Designing a minibinder against a clostridial chorismate mutase

The target, a chorismate mutase from Clostridia or possibly one domain of it, has the sequence: MEMQVRGIRGAITIDEDNKSQVLDATQELLTAMQAANGFLPEDIASVLFTVTPDVRSAFPAEAARLMGWEQVPLLCFQEIEVPGALPRCIRVLIHINTDKPQESIKHIYLGQARSLRPDLSD

The starting binder, 90 residues long, is: GLPDENTVLIEFSGGTYVYIKPRIFLRNFDLIADFLEDYIRKGNKATVVFPIKDYLEGEEAEEDKKDLEEIRERLKERLKDVPLNIEIVR

A model of the two together, with the target as the first chain:
């Protein structure tokens, strides 16, 4: 089977902006994304994090470092501020090299972020 | 760097590692177990390492130790039909 690049979306919310919640929530989200899609850190081309403006106690990327993703390229961004958007939200986009078809990719939405699931199968 | 707390380490073929907090492992147990089973059935090797740090004390450390024991027992039963390696390191 041919290897291709696939994107995996994830999102999670936290209850309060503090370092332990940012890192724990991000570790849980990344663990679920990895386990559900069956990739290793060496398969990852990039990880892009966004946080809503009300999250500023830690870089979510630190969670990936704590999980041992040492050679994985990581970037953190502040998400655009849209009135009415879900607060205290951490979003992740992971690009992996894989032979999986696009329709088999499992996107992961946890906590209050489950409301962000678009027209995707669970 | 290694976390200064009890964690589960998974070593994959080729020496790649992942560290997972015990409570996160338990909350995602079925997903992680399914991944490991599929990985091993495809001909790969995986080792789950329980580096028990007895010098760590307090409520969090004791909760982690209980969670580590639960993970180990559940993995043994769930993955008994595949050659998963389980190690305990102090």
């Amino acid at each position: 089977m041919e290897m291709q690049v696939r994107g995996i979306r994830g999102a999670i919310t936290i209850d309060e902006d503090n370092k332990s919640q940012v890192l724990d929530a991000t570790q849980e989200l990344l663990t679920a994304m990895q386990a559900a899609n069956g990739f290793l850190p060496e398969d990852i081309a990039s990880v892009l994090f966004t946080v809503t403006p009300d999250v500023r106690s830690a870089f979510p990327a630190e969670a990936a470092r704590l999980m041992g993703w040492e050679q994985v390229p990581l970037l953190c961004f502040q998400e655009i501020e849209v009135p009415g958007a879900l607060p205290r939200c951490i979003r992740v986009l992971i690009h992996i090299n894989t032979d999986k078809p696009q329709e088999s990719i499992k996107h992961i939405y946890l906590g209050q972020a489950r409301s962000l699931r678009p027209d995707l199968s669970d | 760097g290694l976390p200064d707390e009890n964690t589960v380490l998974i070593e994959f073929s080729g020496g790649t590692y992942v560290y997972i907090k015990p409570r996160i492992f338990l909350r995602n147990f079925d997903l992680i177990a399914d991944f490991l089973e599929d990985y091993i059935r495809k001909g790969n090797k995986a080792t789950v390492v329980f580096p028990i740090k007895d010098y760590l004390e307090g409520e969090e450390a004791e909760e982690d130790k209980k969670d580590l024991e639960e993970i180990r027992e559940r993995l043994k039963e769930r993955l008994k039909d595949v050659p998963l390696n389980i190690e305990i390191v102090r």

The site centres on a target helix bearing acidic D24 and E28, polar Q27, T31 and Q34, and small A32, A35 and A36. Beyond it lie G38 to E42, a second stretch from L66 to E70, and L110 on a strand. The binder presents its first helix, its first two strands and a connecting loop.

Every structure and binding outcome here is computed, not measured. Each step makes substitutions in the baseline, the best design so far, and is compared with it.

Step 1 combines F12L and N28D, and the variant is predicted to bind much more weakly. In the baseline, binder F12 on the first strand rests against target L40, and N28 on the helix against target T31. The variant has no reliable pose. Leucine offers less surface, and aspartate may be repelled by target E28, but the two effects cannot be separated.

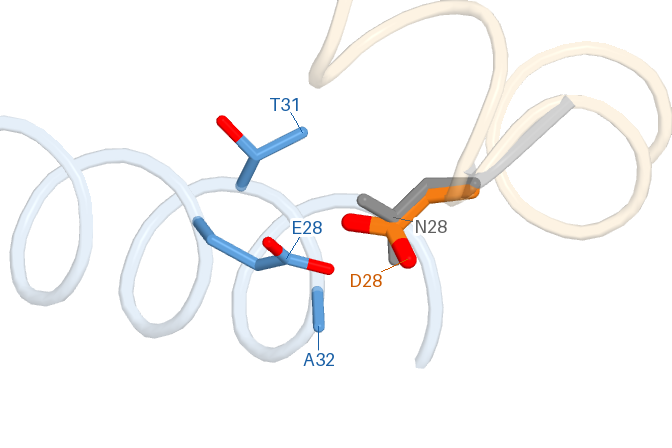
N28D overlaid on the baseline pose near target E28, T31 and A32, with the old side chain gray, the new one orange and target residues blue. The close-ups each come from a single predicted structure, whose polar contacts are dashed; the text goes by what most predictions agree on, which may be fewer bonds.

Step 2, R23K with F35V, also gives far weaker predicted binding. Binder R23 has no lasting target contact, whereas F35, further along the helix, covers target A35, G38 and L40. No dependable pose emerges. Valine's shorter reach and poorer fit to a helix make it the likelier cause, though it is not tested alone.

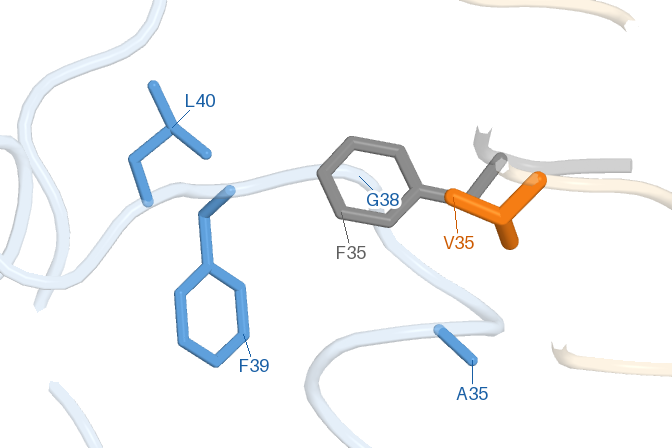
F35V beside target A35, G38, F39 and L40.

Step 3 pairs K21Y with Y39M, and the design is expected to bind far more weakly. The binder's loop residue K21 forms a salt bridge with target D24, and its helical Y39 leans on target L40. The substitutions remove a positive charge and an aromatic ring, and the binder's placement becomes uncertain. Either loss could be responsible.

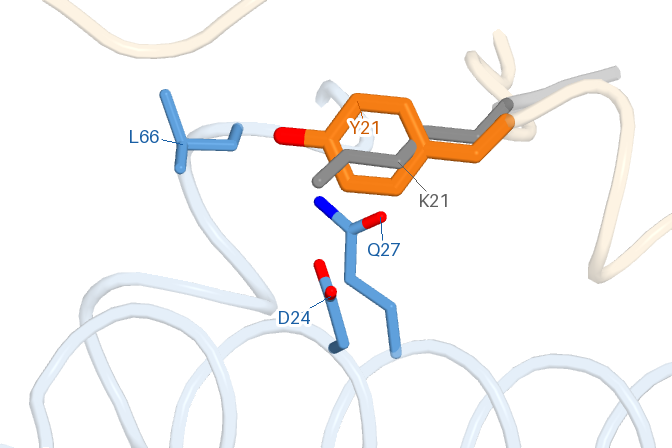
K21Y with target D24, Q27 and L66.

Step 4 makes F12K, I20V, N28H and I32V, and predicted binding is much weaker. Binder K12 keeps target L40 and adds a salt bridge to E42, while V20 touches target Q27 as well as T31. H28 trades target T31 for a hydrogen bond to E28 and contact with L110, and V32 only grazes the T31 that isoleucine packed against. Meanwhile the binder's second strand loses three links: T16 to target E42, V18 to P41, and the backbone hydrogen bond from Y19 to M67. The new contacts may not compensate for a loosened strand.

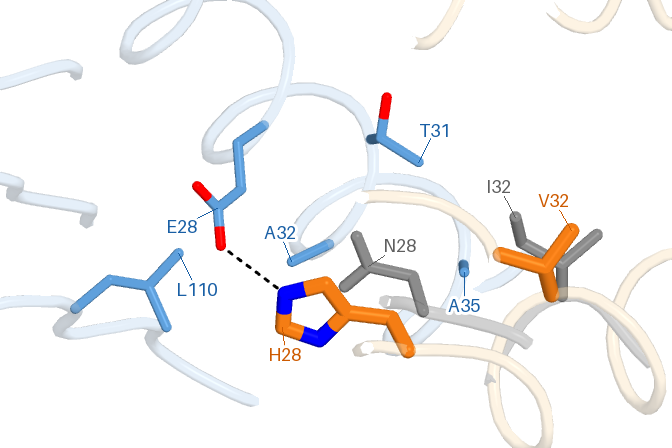
N28H and I32V among target E28, T31, A32, A35 and L110.

In step 5, K45S, the binder is predicted to bind more weakly. Neither side chain at this loop position makes steady contact with the target, so the contacts do not explain the decline.

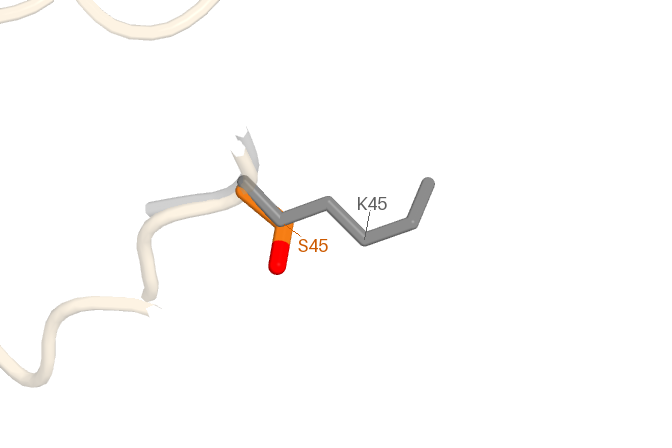
K45S, with no target residue near enough to draw.

Step 6 is R27Q, which is predicted to bind far more weakly. From the binder helix, arginine lies against target E28 and forms a salt bridge with it, while glutamine scarcely reaches it. Because this substitution comes alone, it is good evidence that a long, positive side chain matters here.

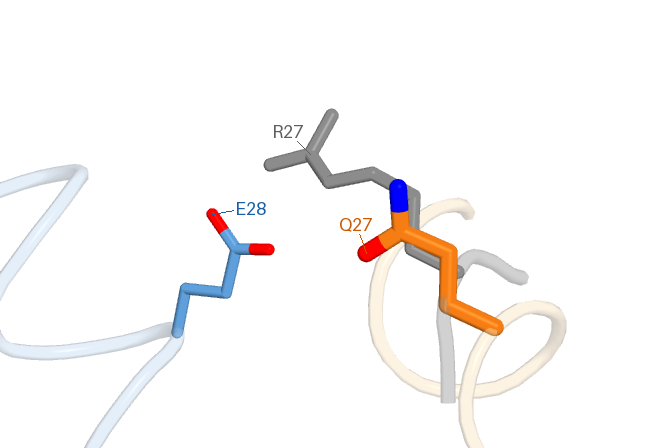
R27Q opposite target E28.

Step 7 brings together F12M, T16D, Y19F and F35L, and modelled binding is much weaker. The original residues touch target L40, P41 and E42, M67 and G68, and the patch around G38, respectively. The variant cannot be placed with confidence. Aspartate would put a negative charge where threonine hydrogen-bonds to target E42, one plausible problem among several.

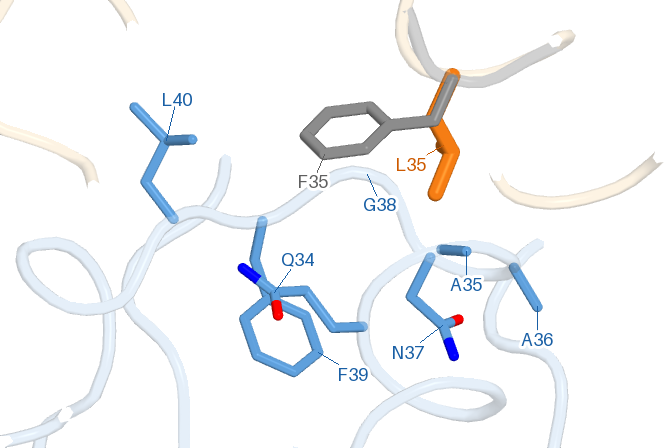
F35L overlaid on the baseline pose, with target residues Q34 through L40.

With Y19L in step 8, predicted binding is about the same, and the baseline stays. Leucine on the binder's second strand keeps both the backbone hydrogen bond and the packing with target M67, losing only G68. A backbone bond needs no particular side chain, which may explain why the ring is dispensable.

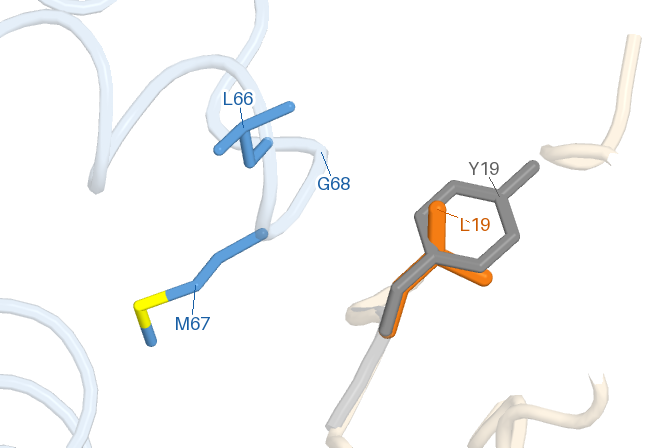
Y19L alongside target L66, M67 and G68.

Step 9, R27W, yields a binder expected to bind much more weakly. Tryptophan still packs against target E28 but cannot form the salt bridge. Elsewhere binder N28 gains target A32, and binder I20 loses target T31. Taken with R27Q, this suggests that neither polarity nor bulk replaces the charge.

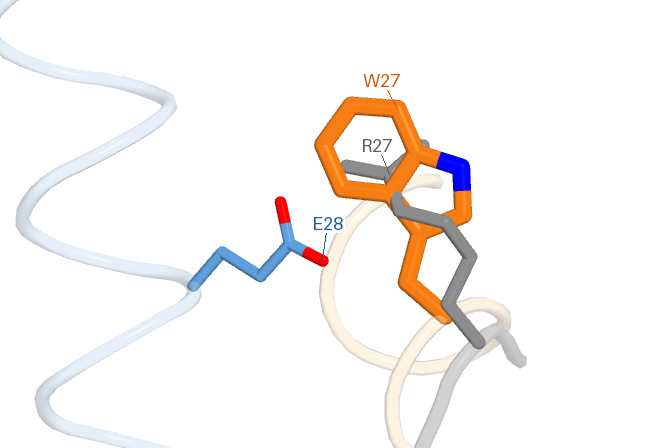
R27W opposite target E28.

For step 10, K21E with R23N, the prediction is far weaker binding. Binder E21 gives up the salt bridge to target D24 and merely brushes Q27, while position 23 stays out of steady contact. Facing one acid with another is the probable cost, although R23N may contribute.

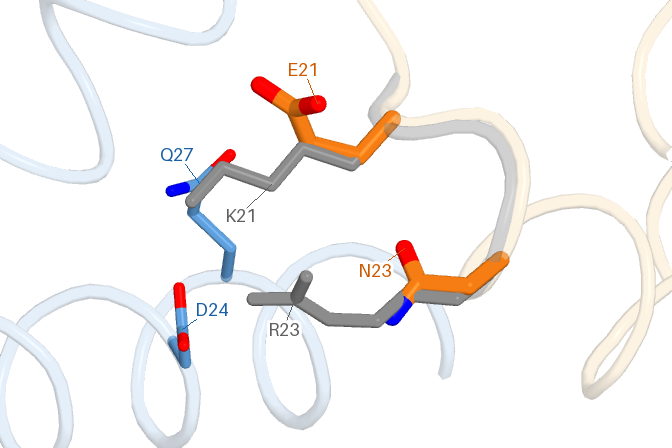
K21E and R23N near target D24 and Q27.

Step 11 combines R23N with F35L and is predicted to bind much more weakly. Binder N23 again makes no stable contact. Leucine touches target Q34 and G38 but loses A35 and L40, and binder L31 picks up target A35. The ring may span this patch better than leucine, but R23N appears in both this step and the previous one and cannot be cleared.

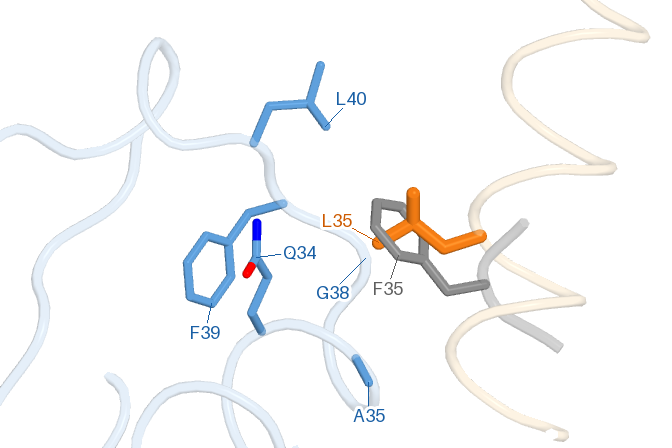
F35L with target Q34, A35, G38, F39 and L40.

Step 12 introduces N28F and Y55E. The variant is predicted to bind more tightly and becomes the baseline, carrying both forward. Where asparagine touched target T31, binder F28 lies against target E28, A32 and L110. Position 55, in a binder loop, has no steady contact before or after. A broad nonpolar ring plausibly covers this surface better than a small amide, though its share of the gain is not isolated.

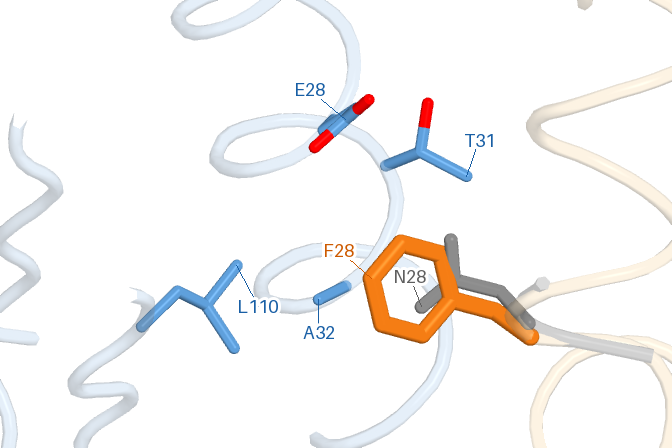
N28F among target E28, T31, A32 and L110.

Step 13, R41K, leaves predicted binding essentially unchanged and is not kept. This binder helix position retains its charge and remains out of steady contact. A hydrogen bond from binder Y17 to target E70 disappears, apparently at little cost.

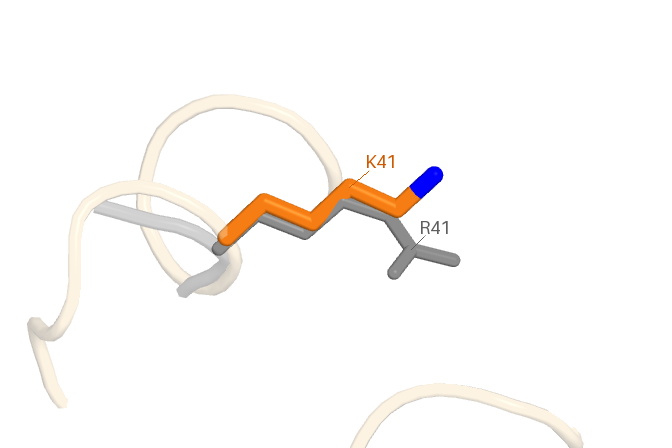
R41K, with no target residue within drawing range.

Step 14 makes V18Q, K21R, I32H and F35W, and the design is expected to bind far more weakly. Binder Q18 exchanges packing on target P41 for a hydrogen bond to Q34, and R21 preserves the salt bridge to target D24. H32 shifts from target T31 to A35. W35 keeps target G38 and L40 and hydrogen-bonds to the G38 backbone, but loses A35. Binder R27 adds packing on target E28. These contacts look reasonable and do not explain so large a drop.

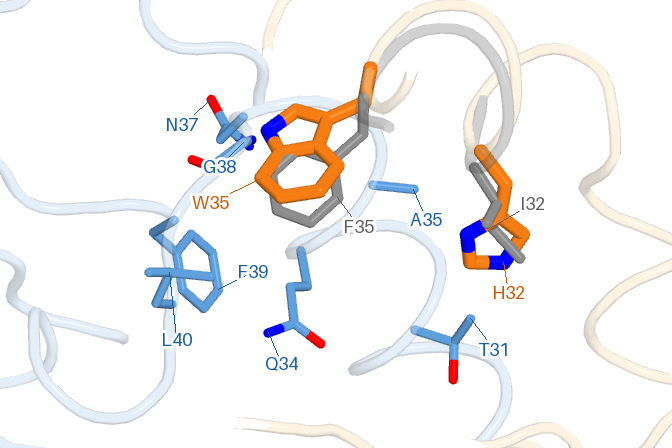
F35W and I32H with target T31, Q34, A35 and N37 through L40.

In step 15, K21D and L31G give much weaker predicted binding. Binder K21 had paired with target D24 and L31 had rested on target A36, but now no trustworthy pose is found. Aspartate reverses the charge, while glycine removes a packing side chain and tends to destabilize helices. Either could suffice.

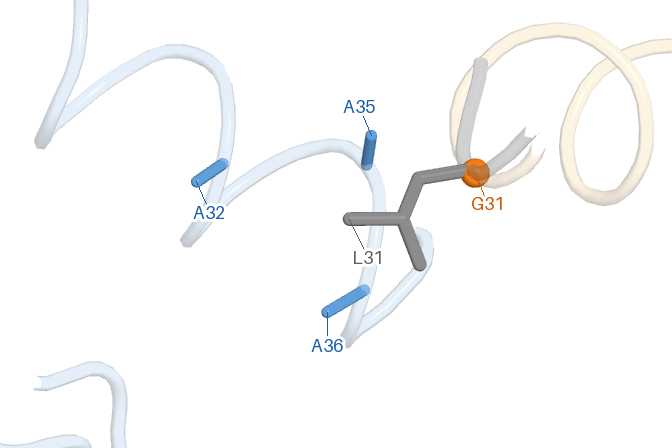
L31G overlaid on the baseline pose near target A32, A35 and A36.

Step 16 combines F12M, K21M, R27Y and L31I, and the binder is modelled to bind far more weakly. Its pose is unresolved. The substitutions alter the residues touching target L40 and A36 and remove both charges that paired with target D24 and E28. The single substitutions at binder position 27 suggest that losing arginine could be enough.

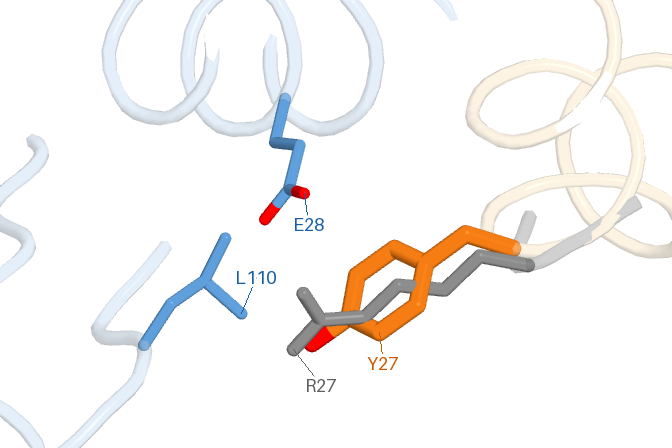
R27Y overlaid on the baseline pose with target E28 and L110.

Step 17 is T16S, which is predicted to bind more tightly and joins the baseline. Serine on the binder's second strand keeps threonine's packing on target P41 and its hydrogen bond to E42. Nearby, binder Y17 gains target G68 and binder V18 leaves target P41. Dropping a methyl group may let the strand settle differently, though the contacts give no clear cause.

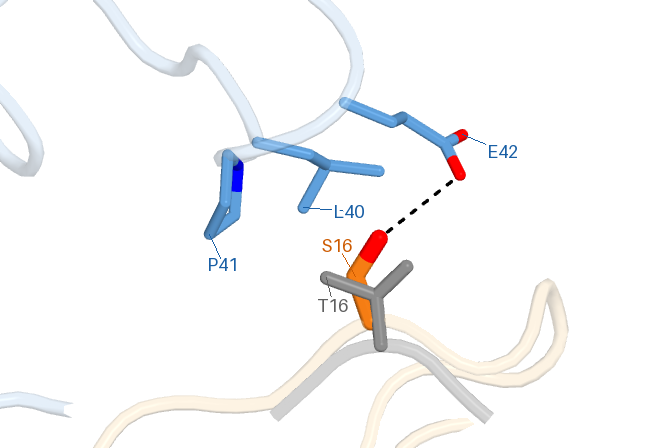
T16S beside target L40, P41 and E42.

Step 18 makes E5Y, V18T, F50S and P51I. Predicted binding is tighter, and all four are kept. Binder V18, by now resting on target M67, becomes a threonine that retains this contact, packs against Q34, and hydrogen-bonds to Q34 and W69. Threonine has nearly valine's shape but adds a hydroxyl, which seems to suit these partners. Binder Y5, in a loop, just grazes target L66, which E5 did not steadily touch, and positions 50 and 51 on the third strand stay off the interface. Binder F28 loses target L110. V18T is the most visible explanation, but no variant tests it alone.

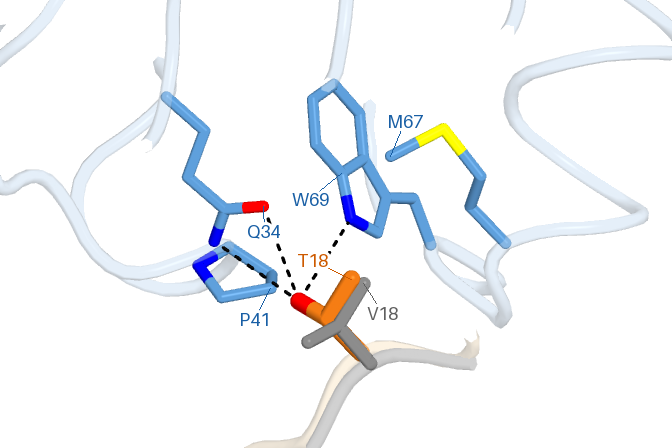
V18T among target Q34, P41, M67 and W69.

This is the best design overall. It carries E5Y, T16S, V18T, N28F, F50S, P51I and Y55E, has a confidently modelled interface, and is predicted to bind much more tightly than the start.

Its sequence is: GLPDYNTVLIEFSGGSYTYIKPRIFLRFFDLIADFLEDYIRKGNKATVVSIIKDELEGEEAEEDKKDLEEIRERLKERLKDVPLNIEIVR

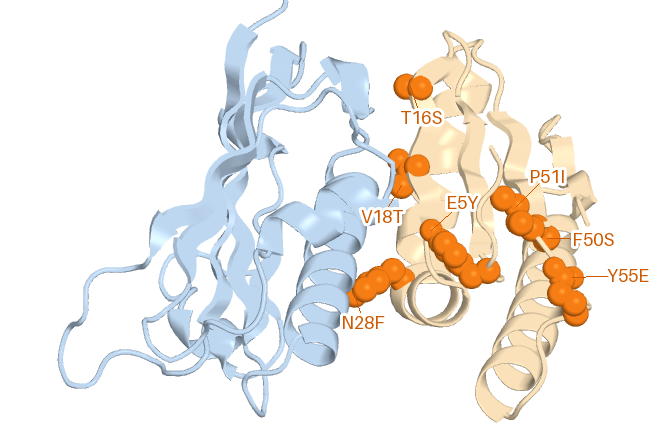
The final complex, with the target pale blue, the binder pale orange and side chains that differ from the start as orange spheres.

The predictions favor a binder that meets the target helix's acids with positive charges. The firmest case is binder R27 opposite target E28, where glutamine and tryptophan each cost a great deal. K21 opposite target D24 also looks worth keeping, although it is only ever changed alongside other residues.

Around those charges, the favored side chains are nonpolar or aromatic: binder I20 and I24 on target T31, F28 on E28 and A32, L31 on A36, F35 on A35 and G38, and F12 and Y39 on L40. Every variant that replaces binder F12, L31, I32 or F35 fares badly, though always with other substitutions present.

Along the binder's second strand, the predictions favor serine over threonine at 16 and a design with threonine at 18, bonded to target Q34 and W69. Position 19 supplies a backbone hydrogen bond to target M67 and accepts tyrosine or leucine. They argue against placing acids near target D24, E28 or E42, against shrinking the helix's packing residues, and against assuming that an extra hydrogen bond must help or that a residue off the interface is free to change.